# Side-chain swaps in a nanobody designed against ribosomal protein uL29

A threonine in the target's N-terminal loop distinguished this site: it formed hydrogen bonds with the backbone of the starting nanobody's CDR3. The target was large ribosomal subunit protein uL29 from Planctomycetota. All structures and binding outcomes were computed, and none was measured.

Target sequence: MSNSMTKLTELREMSDEQLDATAKEAAETLFRLRFQSQSERLNTPSEIKKNRKTIARVKTIQTERQLAQPQA

Starting nanobody: QVQLVESGGGVVQTGDSLMLSCTVSGHTVSIYTIGWFRQTPRKQREFVAAIRGVGDRTIYGNSVKGRFTVSRDNAKNMVYLRMNSLKPEDTAVYFCAVLSPLYSDPDDPENYKYWGQGTQVTVSS

Predicted structure:
Amino acid sequence: MSNSMTKLTELREMSDEQLDATAKEAAETLFRLRFQSQSERLNTPSEIKKNRKTIARVKTIQTERQLAQPQA
Amino acid sequence: QVQLVESGGGVVQTGDSLMLSCTVSGHTVSIYTIGWFRQTPRKQREFVAAIRGVGDRTIYGNSVKGRFTVSRDNAKNMVYLRMNSLKPEDTAVYFCAVLSPLYSDPDDPENYKYWGQGTQVTVSS
């Protein structure tokens, strides 16, 4: 089973709406993984790390775009 | 929630063209990659085509490349699969689905979050 997470180059091509959806889904996945780890004693540190990285990348891009916006 | 409904299926002859539609409701479709899959009774779901939310890039399975075209109409919240030069081997139930934005591989059905109910396409000899 392949878990090819969306690459940084692909994230940078996303619209603001797509970035929001991606961050939201990564956060939901993290919540599920942490709950599942507590309940089933499953170890998913690689998946947790991948989702944290995606969120961090999305937030960085969003901040860069906010700082680049022209001000009236 | 996001819901997908396929339409446009039917019975056609070898060599004919047919266009399938995927109507998405419950959310704006323009931000997601939409993929098409097909299923026959004896095989696992086969990836057919996808159109990415970013840049409208399209991806095709090897068996349909050059014959099928996927497109999107954001104003209508619809995705289309135009099927040309149909063969009996293209007979299947066709499904559209929404790819999770977390994953880059459009050809793995496990990466898809929401699925339609399917529409039957039958290609007669």
């Amino acid at each position: 089973m392949s878990n090819s997470m969306t690459k940084l180059t692909e994230l940078r091509e996303m619209s603001d709406e797509q970035l929001d959806a991606t961050a939201k889904e990564a956060a939901e996945t993290l919540f599920r993984l942490r709950f599942q780890s507590q309940s089933e004693r499953l170890n998913t540190p690689s998946e947790i790390k991948k989702n944290r990285k995606t969120i961090a990348r999305v937030k960085t891009i969003q901040t860069e775009r906010q700082l680049a916006q022209p001000q009236a | 929630q996001v819901q997908l409904v396929e339409s446009g299926g039917g019975v056609v002859q070898t060599g004919d063209s047919l266009m399938l539609s995927c109507t998405v409701s419950g959310h704006t479709v323009s931000i997601y990659t939409i993929g098409w899959f097909r299923q026959t009774p004896r095989k696992q779901r086969e990836f057919v085509a996808a159109i990415r939310g970013v840049g409208d890039r399209t991806i095709y399975g090897n068996s349909v490349k050059g014959r099928f075209t996927v497109s999107r109409d954001n104003a209508k919240n619809m995705v289309y699969l135009r099927m040309n030069s149909l063969k009996p081997e293209d007979t299947a139930v066709y499904f559209c689905a929404v790819l999770s934005p977390l994953y880059s591989d459009p050809d793995d059905p496990e990466n898809y979050k929401y699925w339609g109910q399917g529409t039957q396409v039958t290609v007669s000899s």

Numbering ran sequentially along each chain, not by an antibody scheme. All swaps were in the binder, and each mutant was built from and compared with the best design so far.

(1) The swaps were S to D at position 30, G to E at 53 and Y to N at 103. S30 had grazed target Q18, G53 had hydrogen-bonded to it, and Y103 had packed against target M5 while its backbone bonded to the threonine, T6. The combination greatly weakened predicted binding. No reliable pose emerged; the added acids may have suited this glutamate-rich surface poorly.

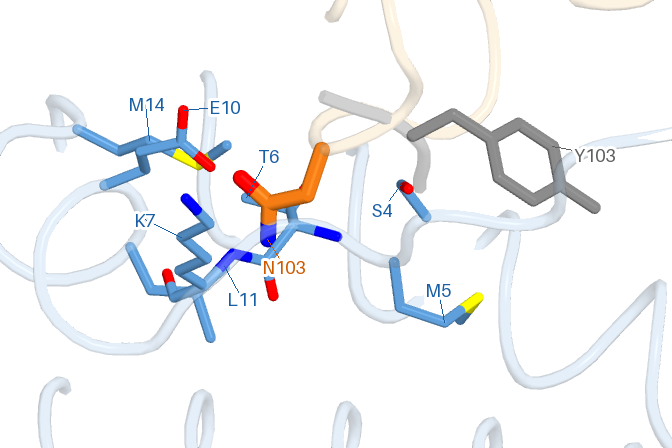
Y to N at position 103, overlaid on the earlier pose near target M5 and T6, with the old side chain gray, the new orange and target residues blue. Each close-up shows one of several predicted models, with close polar atoms joined by dashes; the text follows the consensus of the predictions, so the two can differ.

(2) This mutant combined L to V at position 102, Y to K at 103 and D to I at 105. The old side chains had contacted target E25 and A26, M5, and S4, respectively. The modelled binder became neither appreciably tighter nor weaker, and the swaps were not kept. V102 packed against target M5, T22, E25 and A26, K103 against M5 with a hydrogen bond to S4, and I105 against S4. Preserved packing and backbone bonds to target T6 probably explained the tolerance.

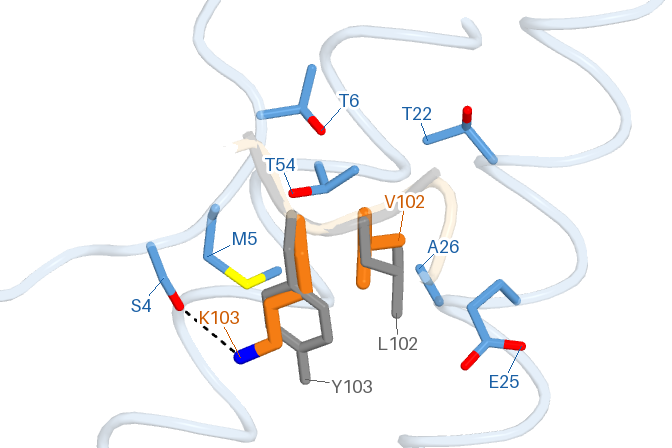
L to V at position 102 and Y to K at 103, near target M5, T6 and E25.

(3) V to M at position 54 accompanied Y to N at 103 and D to N at 105. V54 had rested against target E13 and M14, Y103 against M5, and D105 against S4. The mutant was predicted to associate less readily. Its placement was uncertain, but asparagine may have been too short to replace the tyrosine ring.

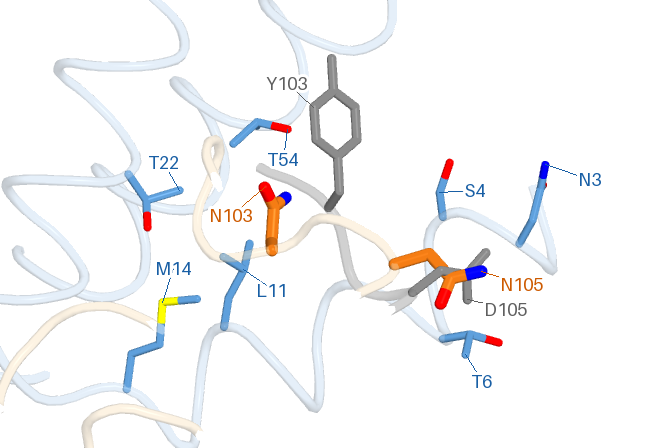
Y to N at position 103 and D to N at 105, near target N3, S4 and T6.

(4) L to V at position 102 was joined by Y to D at 103 and E to A at 110. L102 and Y103 had held target T6 through their backbones; E110 had no steady partner. In the model, this looked like a far worse binder, with no dependable pose. Because V102 had been tolerated in mutant 2, D103 was a likelier cause, although not isolated.

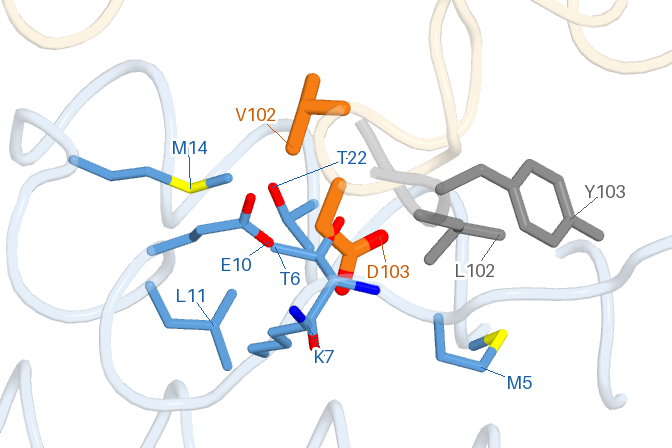
L to V at position 102 and Y to D at 103, overlaid on the earlier pose near target M5 and T6.

(5) G to L at position 53 was paired with N to G at 111. The G53 backbone had bonded to target Q18, and N111 had grazed target N3. For predicted binding, the pair was beneficial, and both swaps were carried forward. Neither new residue made steady contact, but binder S104 traded a hydrogen bond to the target S4 backbone for one to E10. An indirect adjustment of the loops seemed plausible.

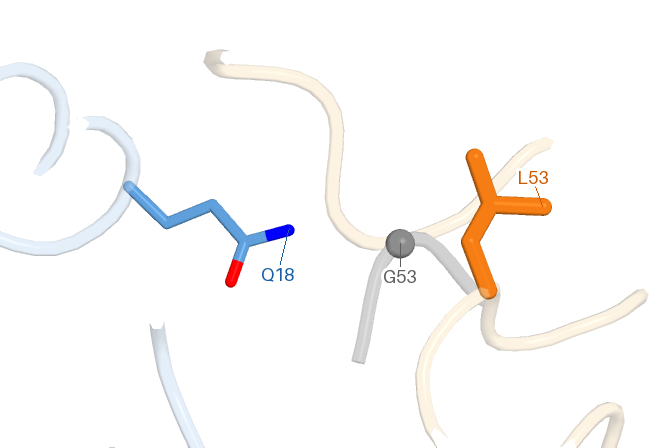
G to L at position 53, near target Q18.

(6) The swaps were V to E at position 54, P to E at 101 and L to I at 102. V54 had touched target E13, P101 target A21 and T22, and L102 target M5, E25 and A26. Our model estimated that binding was greatly diminished. No reliable pose emerged. Charge repulsion, or loss of the proline's rigidity beside target T6, could have contributed.

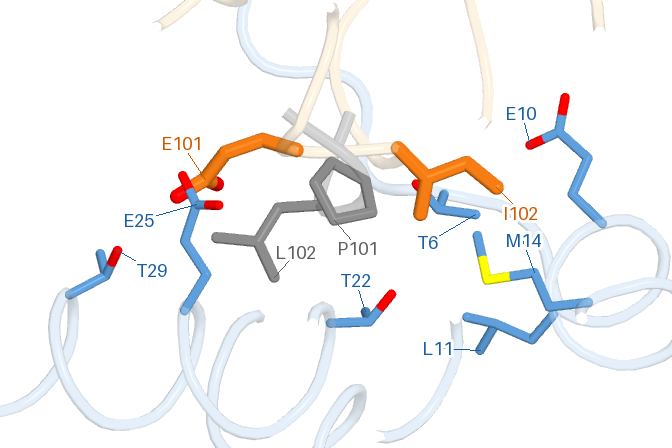
P to E at position 101 and L to I at 102, overlaid on the earlier pose near target T6, T22 and E25.

(7) This mutant carried S to Q at position 30, Y to M at 32 and R to N at 57. S30 had skimmed the target, Y32 had packed against target E10, E13, M14 and Q18 and hydrogen-bonded to E13, and R57 had salt-bridged E13. The set sharply weakened predicted binding. Q30 reached target A21, M32 retained only M14 and Q18, and N57 made no steady contact. Losing the hold on target E13 was a likely cause.

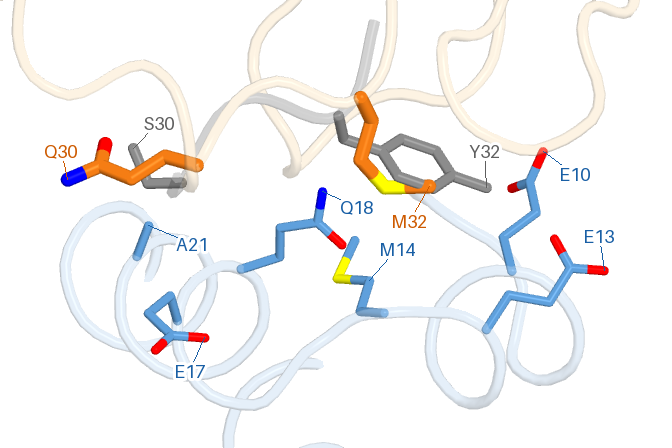
S to Q at position 30 and Y to M at 32, near target E13, M14, Q18 and A21.

(8) Y to L at position 103 accompanied S to L at 104. Y103 had lain against target N3 and M5, while S104 had bonded to target S4 and E10. With both introduced, the modelled binder became much weaker. It could not be placed confidently, but a leucine side chain could not have supplied serine's hydrogen bond.

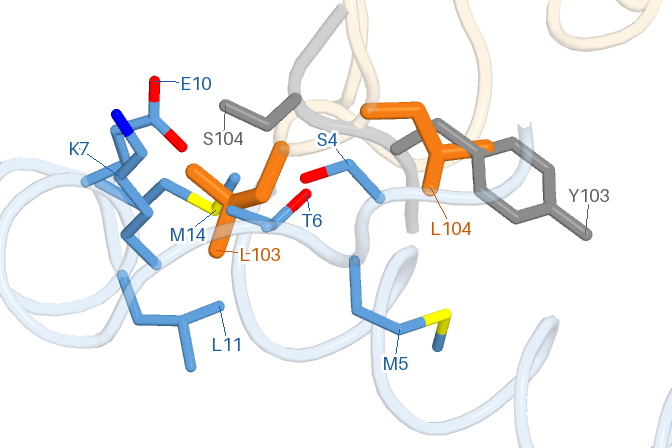
Y to L at position 103 and S to L at 104, overlaid on the earlier pose near target S4, M5 and E10.

(9) The swaps were Y to R at position 32, Y to N at 103 and D to N at 105. Y32 had covered the patch around target E13, Y103 had touched target N3 and M5, and D105 had grazed target S4. The mutant was expected to associate less readily. R32 salt-bridged target E10, but binder R52 lost its own bridge there. N105 bonded to target S2, while N103 kept only the backbone bond to T6. The new polar contacts apparently did not repay the lost packing.

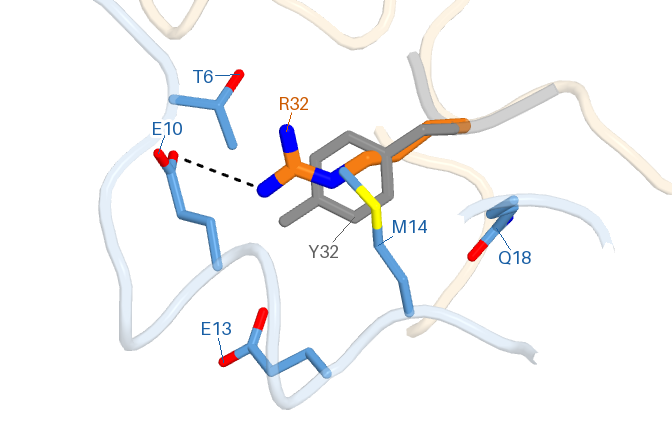
Y to R at position 32, near target E10, E13 and M14.

(10) S to E at position 100 came with L to M at 102 and S to G at 104. S100 had hydrogen-bonded to target E25, L102 to T6, and S104 to S4 and E10. Computationally, this looked like a far worse binder. Its pose was unresolved; an acid facing target E25 and a more flexible loop were possible liabilities.

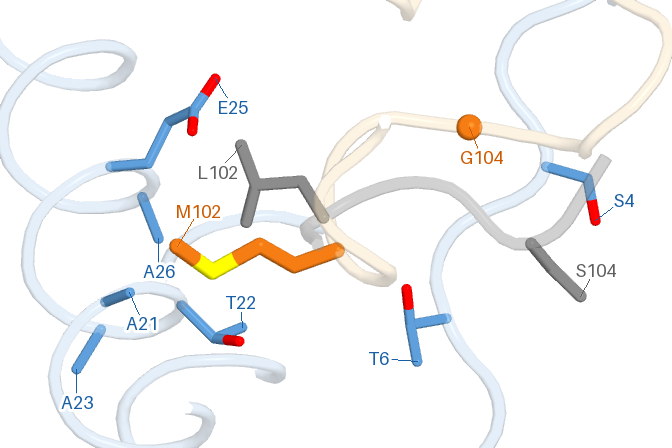
L to M at position 102 and S to G at 104, overlaid on the earlier pose near target S4, T6 and E25.

(11) This mutant combined V to Y at position 29, S to A at 100 and D to E at 108. V29 had packed against target E17, S100 had bonded to target E25, and D108 had brushed target S2. For predicted binding, the set was very harmful. No trustworthy pose emerged, leaving crowding at 29 and the missing hydroxyl at 100 as conjectures.

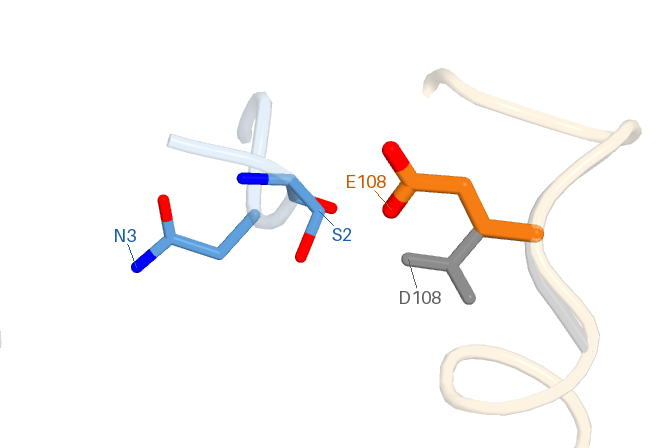
D to E at position 108, overlaid on the earlier pose near target S2 and N3.

(12) S to F at position 30 was paired with Y to Q at 103. S30 had skimmed target E17, Q18 and A21, and Y103 had packed against target N3 and M5. Our model estimated that binding fell steeply. F30 rested against target A21, whereas Q103 kept only its backbone bond to T6, again suggesting that packing from position 103 mattered.

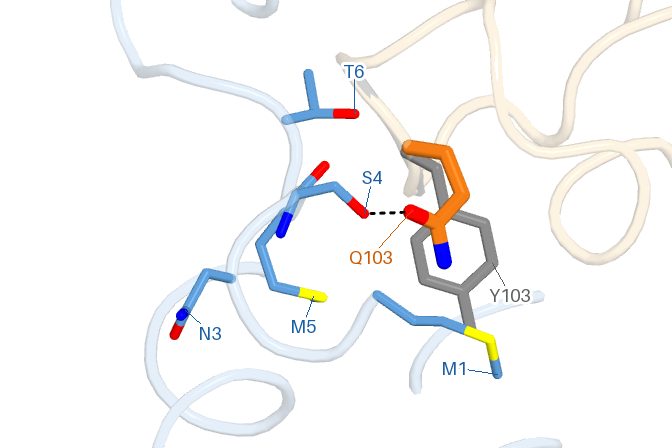
Y to Q at position 103, near target N3, M5 and T6.

(13) I to M at position 31 accompanied R to S at 52. The I31 backbone had bonded to target Q18, and R52 had salt-bridged target E10. The pair greatly weakened predicted binding. No reliable pose was found; removing the charge facing E10 was a plausible cause.

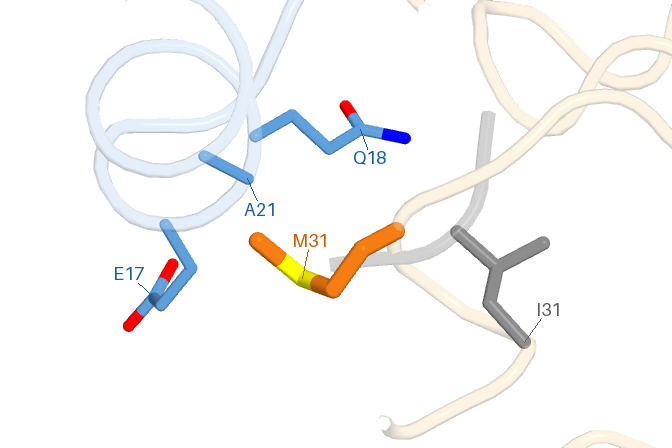
I to M at position 31, near target E17, Q18 and A21.

(14) The swaps were G to R at position 55, D to G at 56 and D to S at 105. G55 and D56 had lacked steady contacts, and D105 had grazed target S4. With these introduced, the modelled binder became tighter, and all three were kept. R55 packed against and salt-bridged target E13, which binder V54 ceased to touch. G56 had no steady partner, and S105 still grazed target S4. The new bridge and the removal of two acids probably suited the acidic surface, although their effects were not separated.

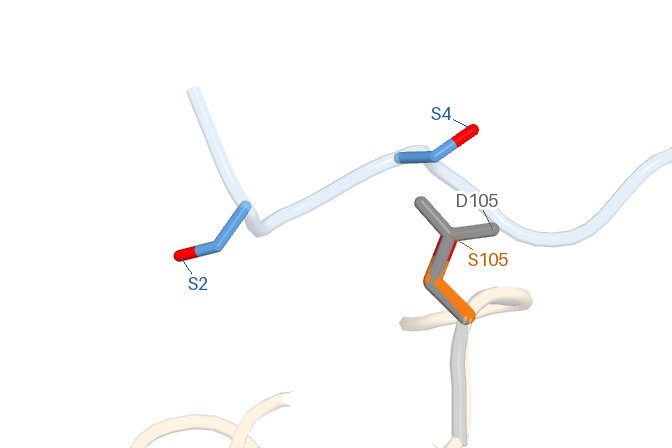
D to S at position 105, near target S2 and S4.

(15) This mutant carried S to Q at position 30, I to L at 31 and D to T at 108. S30 had skimmed the target, the I31 backbone had bonded to target Q18, and D108 had bonded to target S2. It was predicted to associate far less readily. The Q30 backbone bonded to target Q18, L31 packed against E17 and Q18, and T108 only brushed target M1 and N3. Binder V29 lost target E17, and Y32 lost its E10 packing and E13 hydrogen bond, suggesting that CDR1 had shifted unfavorably.

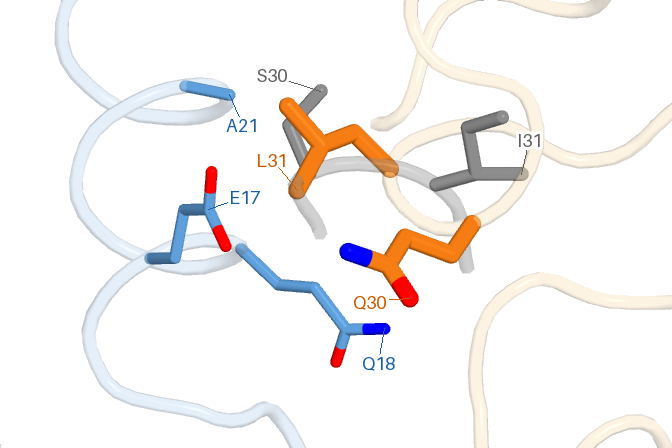
S to Q at position 30 and I to L at 31, near target E17, Q18 and A21.

(16) Y to I at position 32 came with R to H at 57 and L to Y at 102. Y32 and R57 had both engaged target E13, and L102 had nestled among target M5, E25, A26 and T54. In the model, this looked like a far worse binder, with no dependable pose. A weaker hold on E13 or excess bulk at 102 could have been responsible.

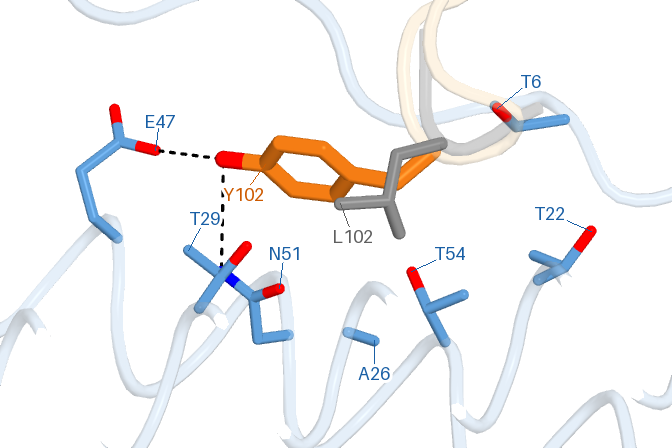
L to Y at position 102, near target T6, A26 and T54.

Mutant 14 was the best design overall, predicted to bind far better than the starting nanobody. It carried the new residues L53, R55, G56, S105 and G111.

Final nanobody: QVQLVESGGGVVQTGDSLMLSCTVSGHTVSIYTIGWFRQTPRKQREFVAAIRLVRGRTIYGNSVKGRFTVSRDNAKNMVYLRMNSLKPEDTAVYFCAVLSPLYSSPDDPEGYKYWGQGTQVTVSS

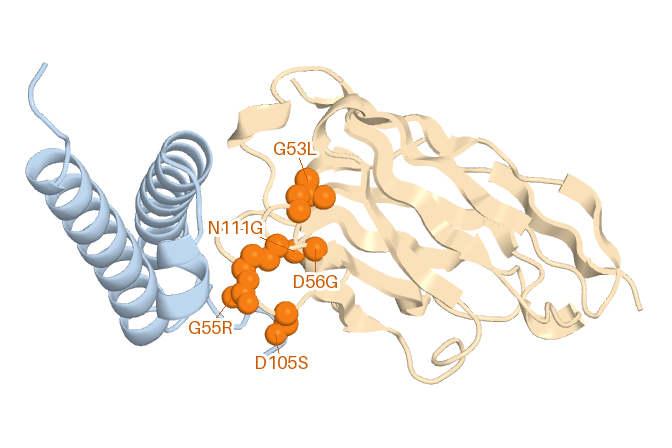
The final complex, with the target pale blue, the binder pale orange and side chains differing from the start as orange spheres.

The predictions favored a CDR3 whose backbone, at positions 101 to 104, bonded to target S4 and T6. They favored keeping proline at 101, a modest aliphatic side chain at 102, and a side chain at 103 able to pack against target M5 (tyrosine, or lysine in one combination). Binder S100 and K113 complemented target E25, and S104 bonded to target E10.

Facing target E10 and E13, the predictions favored binder Y32 and arginines at 52, 55 and 57, with V29, I31 and D108 holding the edges. They disfavored combinations that added acids near the site, removed those arginines' salt bridges, or put N, D, L or Q at 103. Because every mutant combined swaps, these preferences for individual positions remained inferences.